The target is an L,D-TPase catalytic domain-containing protein from Nocardiaceae, and the sequence used may represent just one domain. The site is a stretch of strands and short loops that presents aromatic rings, prolines and arginines to the binder, an 84-residue helical minibinder.

Target sequence: MIRNNRFRSWPARFGALLGIASAGVLLAAPAPAEPLFPGGPDIPGVPAIIPTSAPCAPEARACMRLSTNEAWLIDNGRVVFGPTPISHGMPGYETPPGVFDVDFKRPFHWSTMHHAPMRWAVFFNNDIAFHVGPVEHTSHGCVRMTEEGAHRFFEYLNVGDRVDVVR

Starting binder: QSPLDEFAEEFREILEEGSEDAYEELLELVQDFKEEYPDNPMAMEFLEAAEMGLETAPDNLHEVFEQVEKMKDFIMERYEELNQ

Predicted starting complex, target first:
Amino acid sequence: MIRNNRFRSWPARFGALLGIASAGVLLAAPAPAEPLFPGGPDIPGVPAIIPTSAPCAPEARACMRLSTNEAWLIDNGRVVFGPTPISHGMPGYETPPGVFDVDFKRPFHWSTMHHAPMRWAVFFNNDIAFHVGPVEHTSHGCVRMTEEGAHRFFEYLNVGDRVDVVR
Amino acid sequence: QSPLDEFAEEFREILEEGSEDAYEELLELVQDFKEEYPDNPMAMEFLEAAEMGLETAPDNLHEVFEQVEKMKDFIMERYEELNQ
Repeated sequence: MIRNNRFRSWPARFGALLGIASAGVLLAAPAPAEPLFPGGPDIPGVPAIIPTSAPCAPEARACMRLSTNEAWLIDNGRVVFGPTPISHGMPGYETPPGVFDVDFKRPFHWSTMHHAPMRWAVFFNNDIAFHVGPVEHTSHGCVRMTEEGAHRFFEYLNVGDRVDVVR
Repeated sequence: QSPLDEFAEEFREILEEGSEDAYEELLELVQDFKEEYPDNPMAMEFLEAAEMGLETAPDNLHEVFEQVEKMKDFIMERYEELNQ
């Protein structure tokens, strides 16, 4: 008997894979197939894209996490930019967590409250905006971003887009 | 009339002309005022910020002007308080 025992100890790893060495790669994929984006359909025969690591709802267009000083841009749950470094409100002037919408945008804004120019400003909660500023220092509630981050947020976000602020 | 008011008036006039060269004209205006008032700290602070606005948003010059007007009022008030 057992030609099949000996034959099996030389695994299908070689029998099927030698005839379809490329197919063996498909069977040895490092992870199961997943949707191209969170909530998307599985596409047979296409390797899944790693799901977003952004900690926000798929409906959010901007996502920020206060505890890690990180922000992302999202399209239907897929991260399209980020993580990018941010800073936010100091104790006593906390940036509120919650769900917000972009109110307005201004590429150059003079803040009458803070008496300072704000570049690439995207307002989403009254006086609170994403804008260019030093990410190493806390603010009075606004979200400070690098030049690249603020510019990219400004270009991507439109009035009415959902902004999620998570702890 | 302060240099800041004079600059803002000329800025507005350039925008009202509607020239396709408005951005370049406004940058030249900034440089001309910097050369005219090189030892005026109020004017230099204002002009550096106006230049920042122009360079940041060359396609939104009317919006830049609105912000420049607000900034002018603040800077002038602050310098008046410091000189009292």

All structures and outcomes here are computed, so statements about binding are predictions with no affinity measurements behind them.

Initially, Met52 and Thr56 on the binder's helix 3 cover the target's Phe108, Pro117, Arg119 and Trp120, while binder loop residues Ala57 and Asn60 rest on target Pro107. On helix 4, Gln67 hydrogen-bonds to the backbone of target Trp110, and the binder's Lys70, Met71 and Phe74 surround that tryptophan. Substitutions always refer to the binder, and each candidate is built from and compared with the running best.

The first candidate is G53R/A57L/E63D. Gly53 grazes the target's Phe108, Ala57 sits against Pro107, and Glu63 lightly brushes Arg106 and Pro107. It scores far below the starting design and has no reliable binding mode. Larger side chains at 53 and 57 may crowd the target, but the substitutions cannot be judged separately.

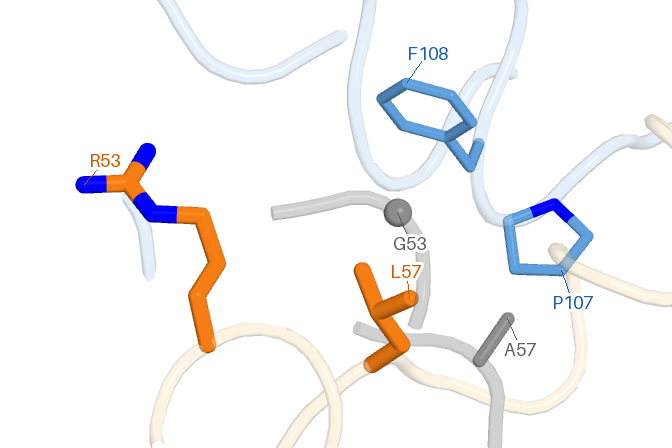
G53R and A57L are laid onto the earlier pose near target Pro107 and Phe108, with old side chains gray, new ones orange and target residues blue. Dashes in these pictures mark polar contacts in a single prediction; some don't hold up in repeat predictions, and the text doesn't count them.

In M52Q/A57L, the binder's Met52 starts out against target Phe108, Pro117 and Arg119, and Ala57 against Pro107. The modelled interface deteriorates sharply, leaving the binder's placement uncertain. A polar amide may suit this ring-lined patch less well than methionine, although the leucine could equally be responsible.

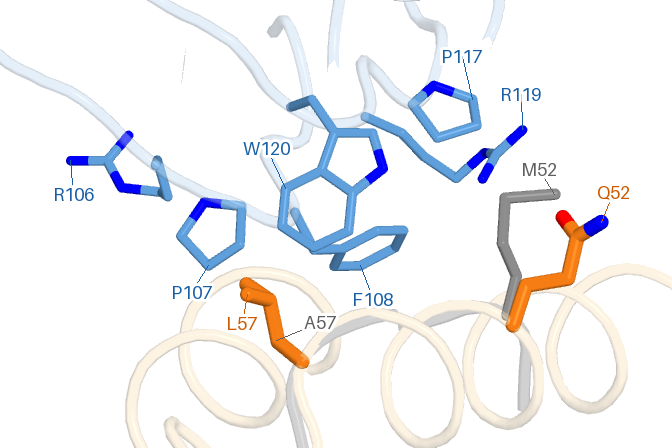
M52Q and A57L are overlaid on the earlier pose beside target Pro107, Phe108, Pro117 and Arg119.

A49I replaces a helix 3 alanine that only just reaches the target's Phe108. This candidate is far superior by the score and becomes the running best. Ile49 packs against both Phe108 and Pro117, probably filling nonpolar space that a methyl group leaves empty. The binder also shifts, bringing its Lys70 near the like-charged target Arg106. In this pose, binder Glu63 has a salt bridge to Arg106, and Thr56 hydrogen-bonds to Arg119.

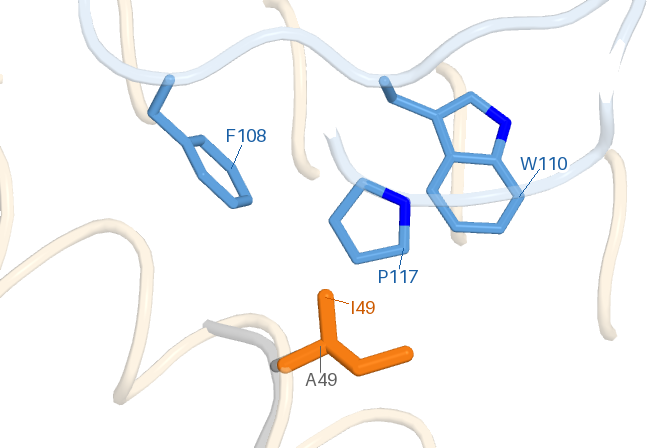
A49I is shown with target Phe108, Trp110 and Pro117.

A57I/K70L changes the alanine on target Pro107 and the lysine near target Arg106. It scores far below the running best, with no dependable pose. Removing a repulsion between positive charges should be harmless in principle, so the branched isoleucine in the loop is the likelier cause, though the pair does not establish this.

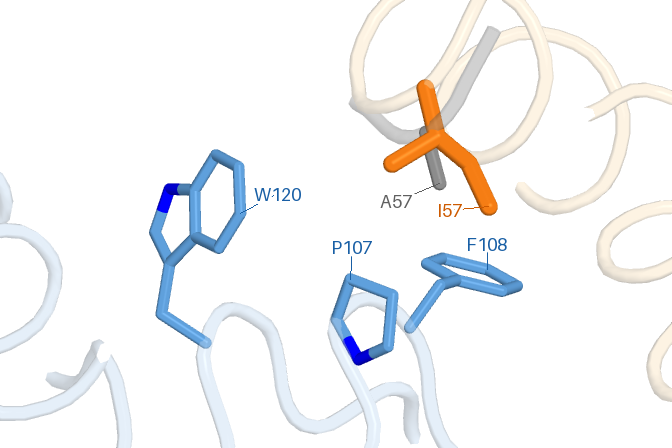
A57I appears beside target Pro107, Phe108 and Trp120.

The next candidate, T56E/F74N, alters both ends of the interface. Thr56 touches target Pro107, Arg119 and Trp120 and hydrogen-bonds to the arginine, while Phe74 lies against Trp110 and His115. By the score, the result is much inferior. The binder moves, so that Glu56 forms a salt bridge with Arg106 and a hydrogen bond with His109, and Asn74 hydrogen-bonds to Trp120 and Glu147. Binder Ile49 and Met52 leave Pro117, and Gln67 leaves Arg106. The new polar contacts apparently fail to make up for the original packing.

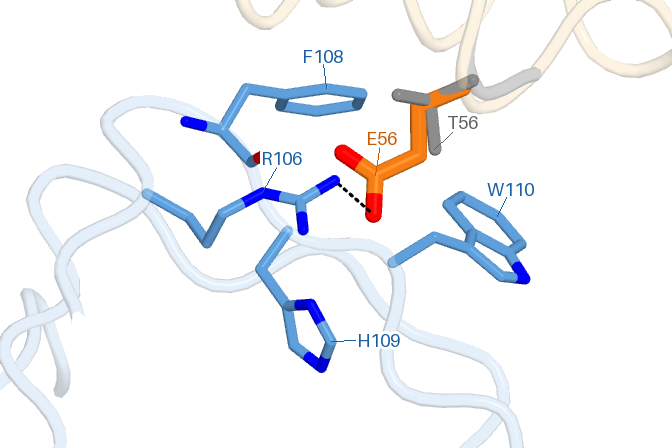
T56E is shown near target Arg106, Phe108, His109 and Trp110, with the old binder laid onto the new pose.

Q67F/F74V replaces the glutamine that lies along target Arg106, Phe108 and His109 and bonds to the Trp110 backbone, together with the phenylalanine on Trp110 and His115. The modelled interface deteriorates badly, and no convincing complex emerges. A phenylalanine side chain cannot make the glutamine's hydrogen bond, which may matter, but the smaller residue at 74 confounds that reading.

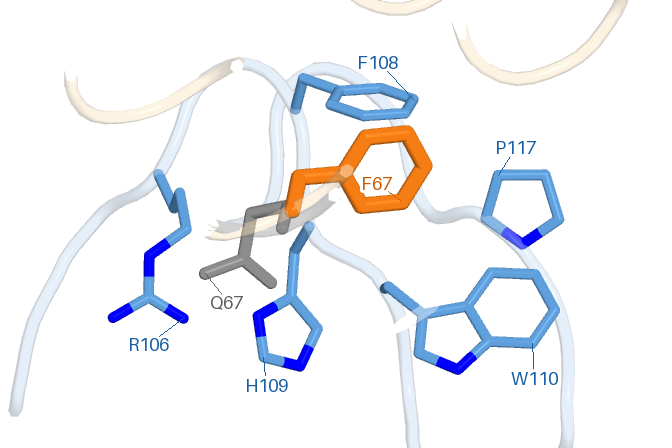
Q67F is superimposed on the earlier pose among target Arg106, Phe108, His109, Trp110 and Pro117.

Q67H/F74P revisits the same residues, Gln67 at the target's backbone and Phe74 at its Trp110 and His115 rings. The candidate scores far below the running best and cannot be placed with confidence. Histidine can hydrogen-bond but has a different reach and geometry from glutamine, and proline may distort helix 4.

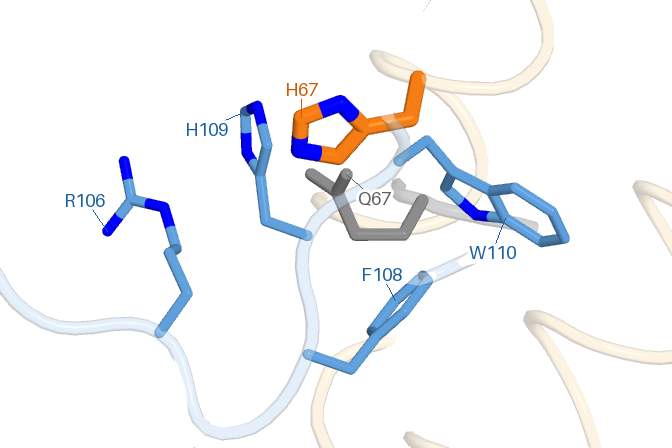
Q67H is drawn with target Arg106, Phe108, His109 and Trp110.

V68W enlarges a helix 4 valine that makes only marginal contact with target Phe108. It is greatly inferior by the score, and the binding mode becomes uncertain. This loss belongs to the tryptophan alone. Its indole probably finds too little room, either against the target or between the binder's own helices.

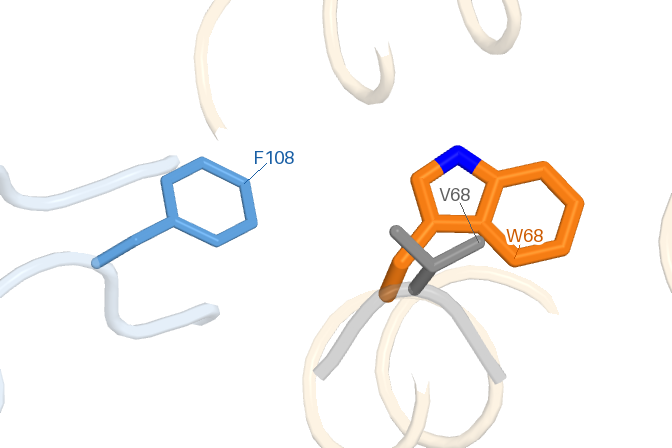
V68W is laid onto the earlier pose next to target Phe108.

In M52E/E63Y, the outgoing methionine packs against target Pro117 and Arg119, and the outgoing glutamate is salt-bridged to Arg106. The modelled interface deteriorates severely, without a trustworthy pose. Tyrosine cannot keep the charge pair, and glutamate at 52 may be a poor cover for a proline ring even with an arginine nearby.

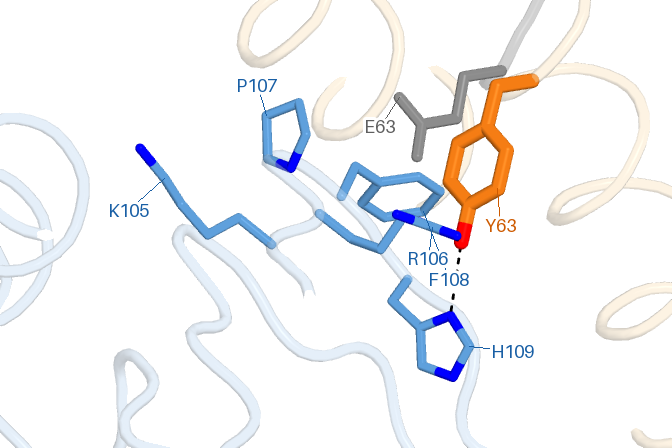
E63Y is shown alongside target Lys105, Arg106, Pro107, Phe108 and His109.

E63I/M71F exchanges the binder's acidic partner for Arg106 and the methionine resting on target Trp110. This candidate scores far below the running best and yields no credible placement. Losing the salt bridge is one plausible cause, and putting a rigid ring where a flexible chain fits is another.

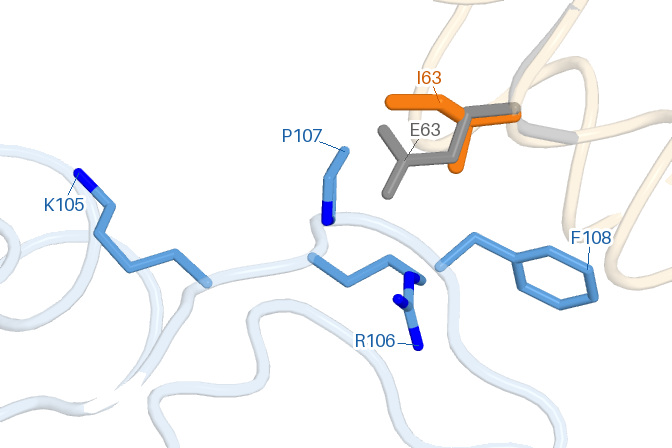
E63I is overlaid on the earlier pose near target Lys105, Arg106, Pro107 and Phe108.

G53V/M71I/F74S changes the glycine that skims target Phe108, the methionine on Trp110, and the phenylalanine on Trp110 and His115. The outcome is far inferior by the score, with the pose unresolved. Valine may not fit where glycine lets the helix approach closely, but the simultaneous changes around Trp110 leave the cause open.

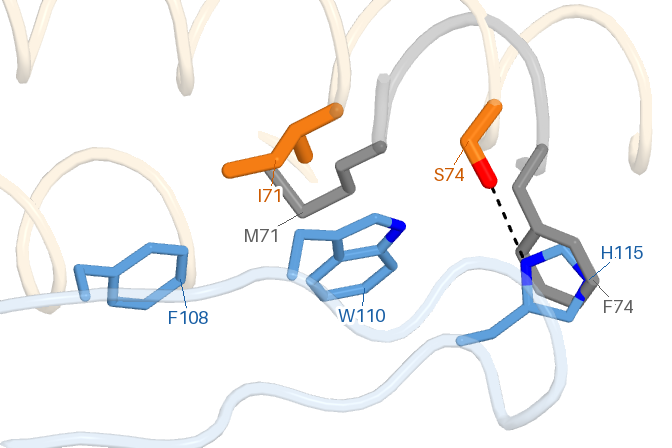
F74S and M71I appear with target Phe108, Trp110 and His115.

T56Q lengthens the residue that hydrogen-bonds to target Arg119 and also touches Pro107 and Trp120. It scores below the running best. Gln56 keeps those contacts, reaches Phe108 and adds a hydrogen bond to the Pro107 backbone, but binder Glu63 loses its salt bridge to Arg106. That loss may outweigh the local gains, so an added hydrogen bond has to be weighed against changes elsewhere.

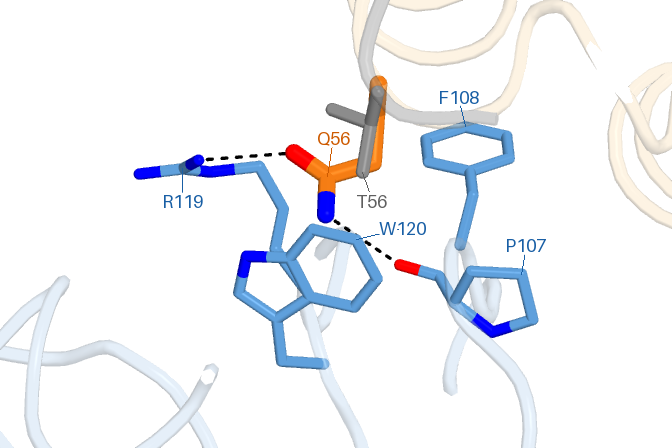
T56Q is shown among target Pro107, Phe108, Arg119 and Trp120.

G53L/A57S/Q67M replaces the glycine at the edge of target Phe108, the alanine on Pro107 and the glutamine bonded to the Trp110 backbone. The modelled interface deteriorates markedly, and the binder has no well-defined position. Bulk at 53 and a missing hydrogen bond at 67 both echo earlier losses, though neither is isolated.

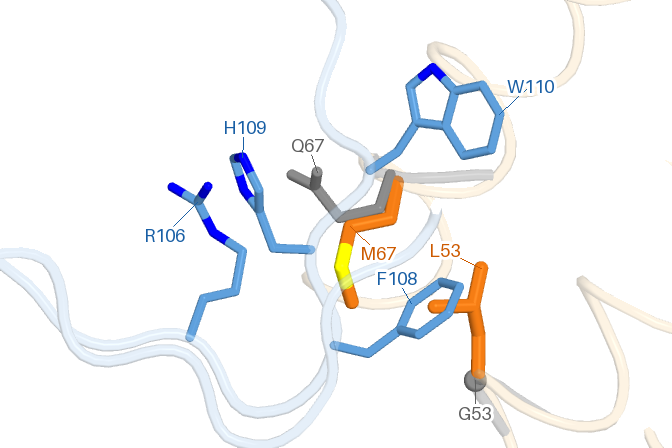
Q67M and G53L are superimposed on the earlier pose with target Arg106, Phe108, His109 and Trp110.

K70V/M71I/F74D reworks helix 4, where Lys70 lies near target Arg106, Met71 touches Trp110, and Phe74 touches Trp110 and His115. The candidate scores above the running best and takes its place. Asp74 hydrogen-bonds to Trp110 and His115 and contacts Thr112, Ile71 packs against Phe108 and Trp110, and Val70 just brushes Trp110 and Thr112. As the pose shifts, binder Ile49 trades Phe108 and Pro117 for Trp110, and Glu63 loses packing against Arg106. The gain plausibly comes from the carboxylate pairing with ring NH groups and from relief of the charge repulsion, but credit belongs to the set. Evidently, position 74 need not be aromatic.

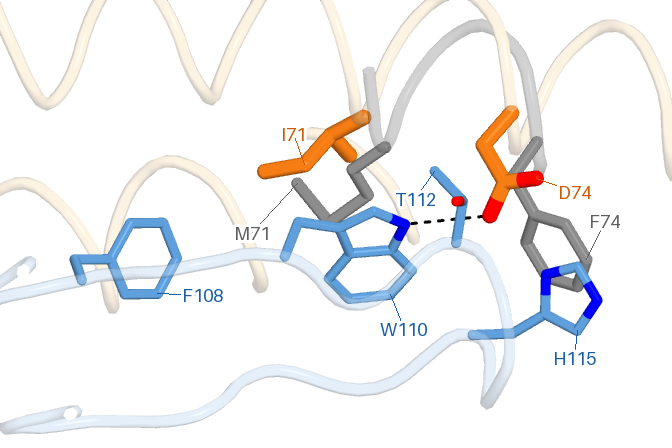
F74D and M71I are drawn with target Phe108, Trp110, Thr112 and His115.

A57L, now on its own, enlarges the loop alanine that sits on target Pro107. It is far inferior by the score. Leu57 still touches Pro107, but the binder is displaced: Thr56 loses its packing on Arg119, Asn60 on Pro107 and Gln67 on Arg106. The larger side chain seems to act as a wedge, which would also fit the earlier candidates carrying leucine or isoleucine here.

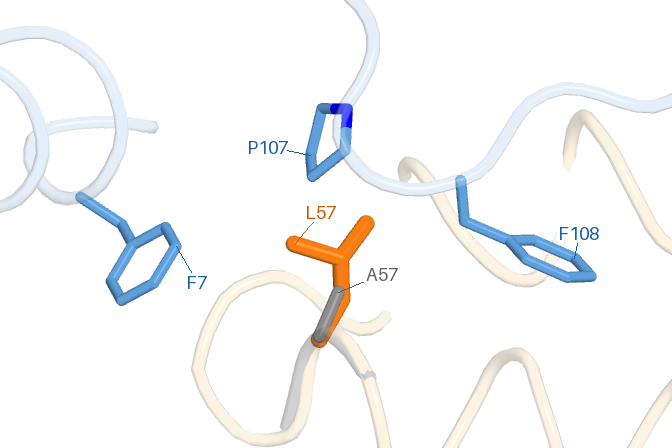
A57L is shown with target Phe7, Pro107 and Phe108, with the old binder laid onto the new pose.

V70L/I71M lengthens the valine that grazes target Trp110 and Thr112, and restores methionine in place of the isoleucine on Phe108 and Trp110. The modelled interface improves, making this the running best. Leu70 has only a glancing contact with Trp110, and Met71 packs against it. With a shift in pose, binder Ile49 regains Phe108 and Pro117 and Ile75 meets Trp110, while Met52 leaves Phe108. Better overall seating may explain the gain, which cannot be assigned to either substitution. Leucine's acceptance at 70 also adds to the suspicion that A57I caused the loss in A57I/K70L.

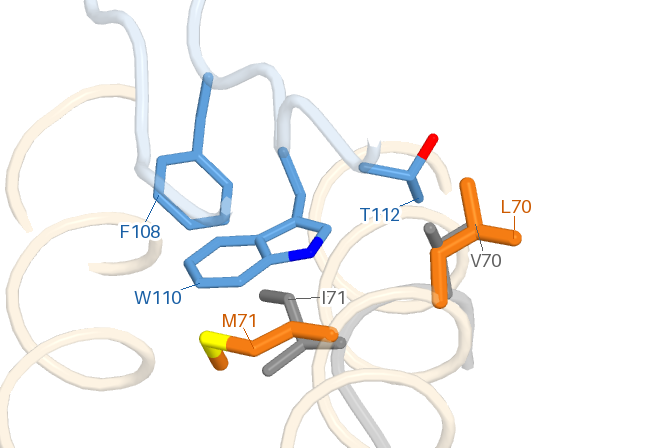
I71M and V70L appear beside target Phe108, Trp110 and Thr112.

The best design overall carries A49I/K70L/F74D relative to the start. It scores far above the starting binder, and its interface is predicted with confidence.

Final binder: QSPLDEFAEEFREILEEGSEDAYEELLELVQDFKEEYPDNPMAMEFLEIAEMGLETAPDNLHEVFEQVELMKDDIMERYEELNQ

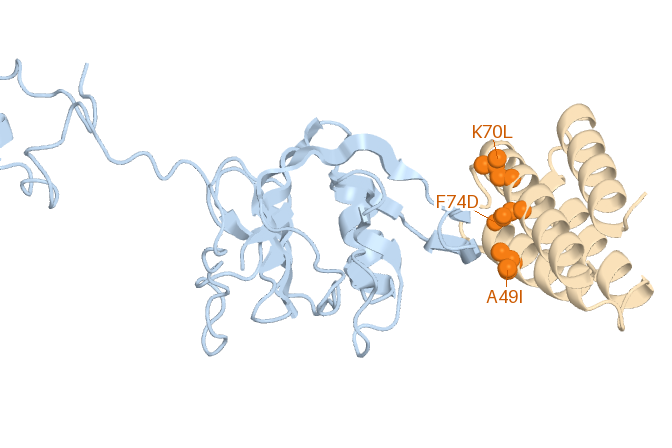
The whole final complex is shown with the target pale blue, the binder pale orange and side chains that differ from the start as orange spheres.

For this target, the predictions favor a nonpolar center with well-placed polar contacts around it. The target's Phe108, Trp110 and Pro117 call for aliphatic side chains, with isoleucine at binder position 49 the best-supported choice. Binder Met52 covers Pro117 and Arg119, while Met71 and Ile75 pack against Trp110. Around these, the favored arrangement has Thr56 hydrogen-bonding to target Arg119, Glu63 paired with Arg106, Gln67 bonded to the Trp110 backbone, and Asp74 bonded to Trp110 and His115. An uncharged aliphatic residue suits position 70. Apart from Ile49 and Thr56, these preferences rest on modelled contacts and combined substitutions, so they are less certain.

The predictions argue most directly against leucine at 57, tryptophan at 68 and glutamine at 56. They also suggest keeping positions 53 and 57 small, avoiding polar replacements for Met52, and preserving the polar contacts at 63 and 67. Added bulk is favored where it appears to fill a gap, as at 49, and disfavored where it pulls the binder away from its existing contacts.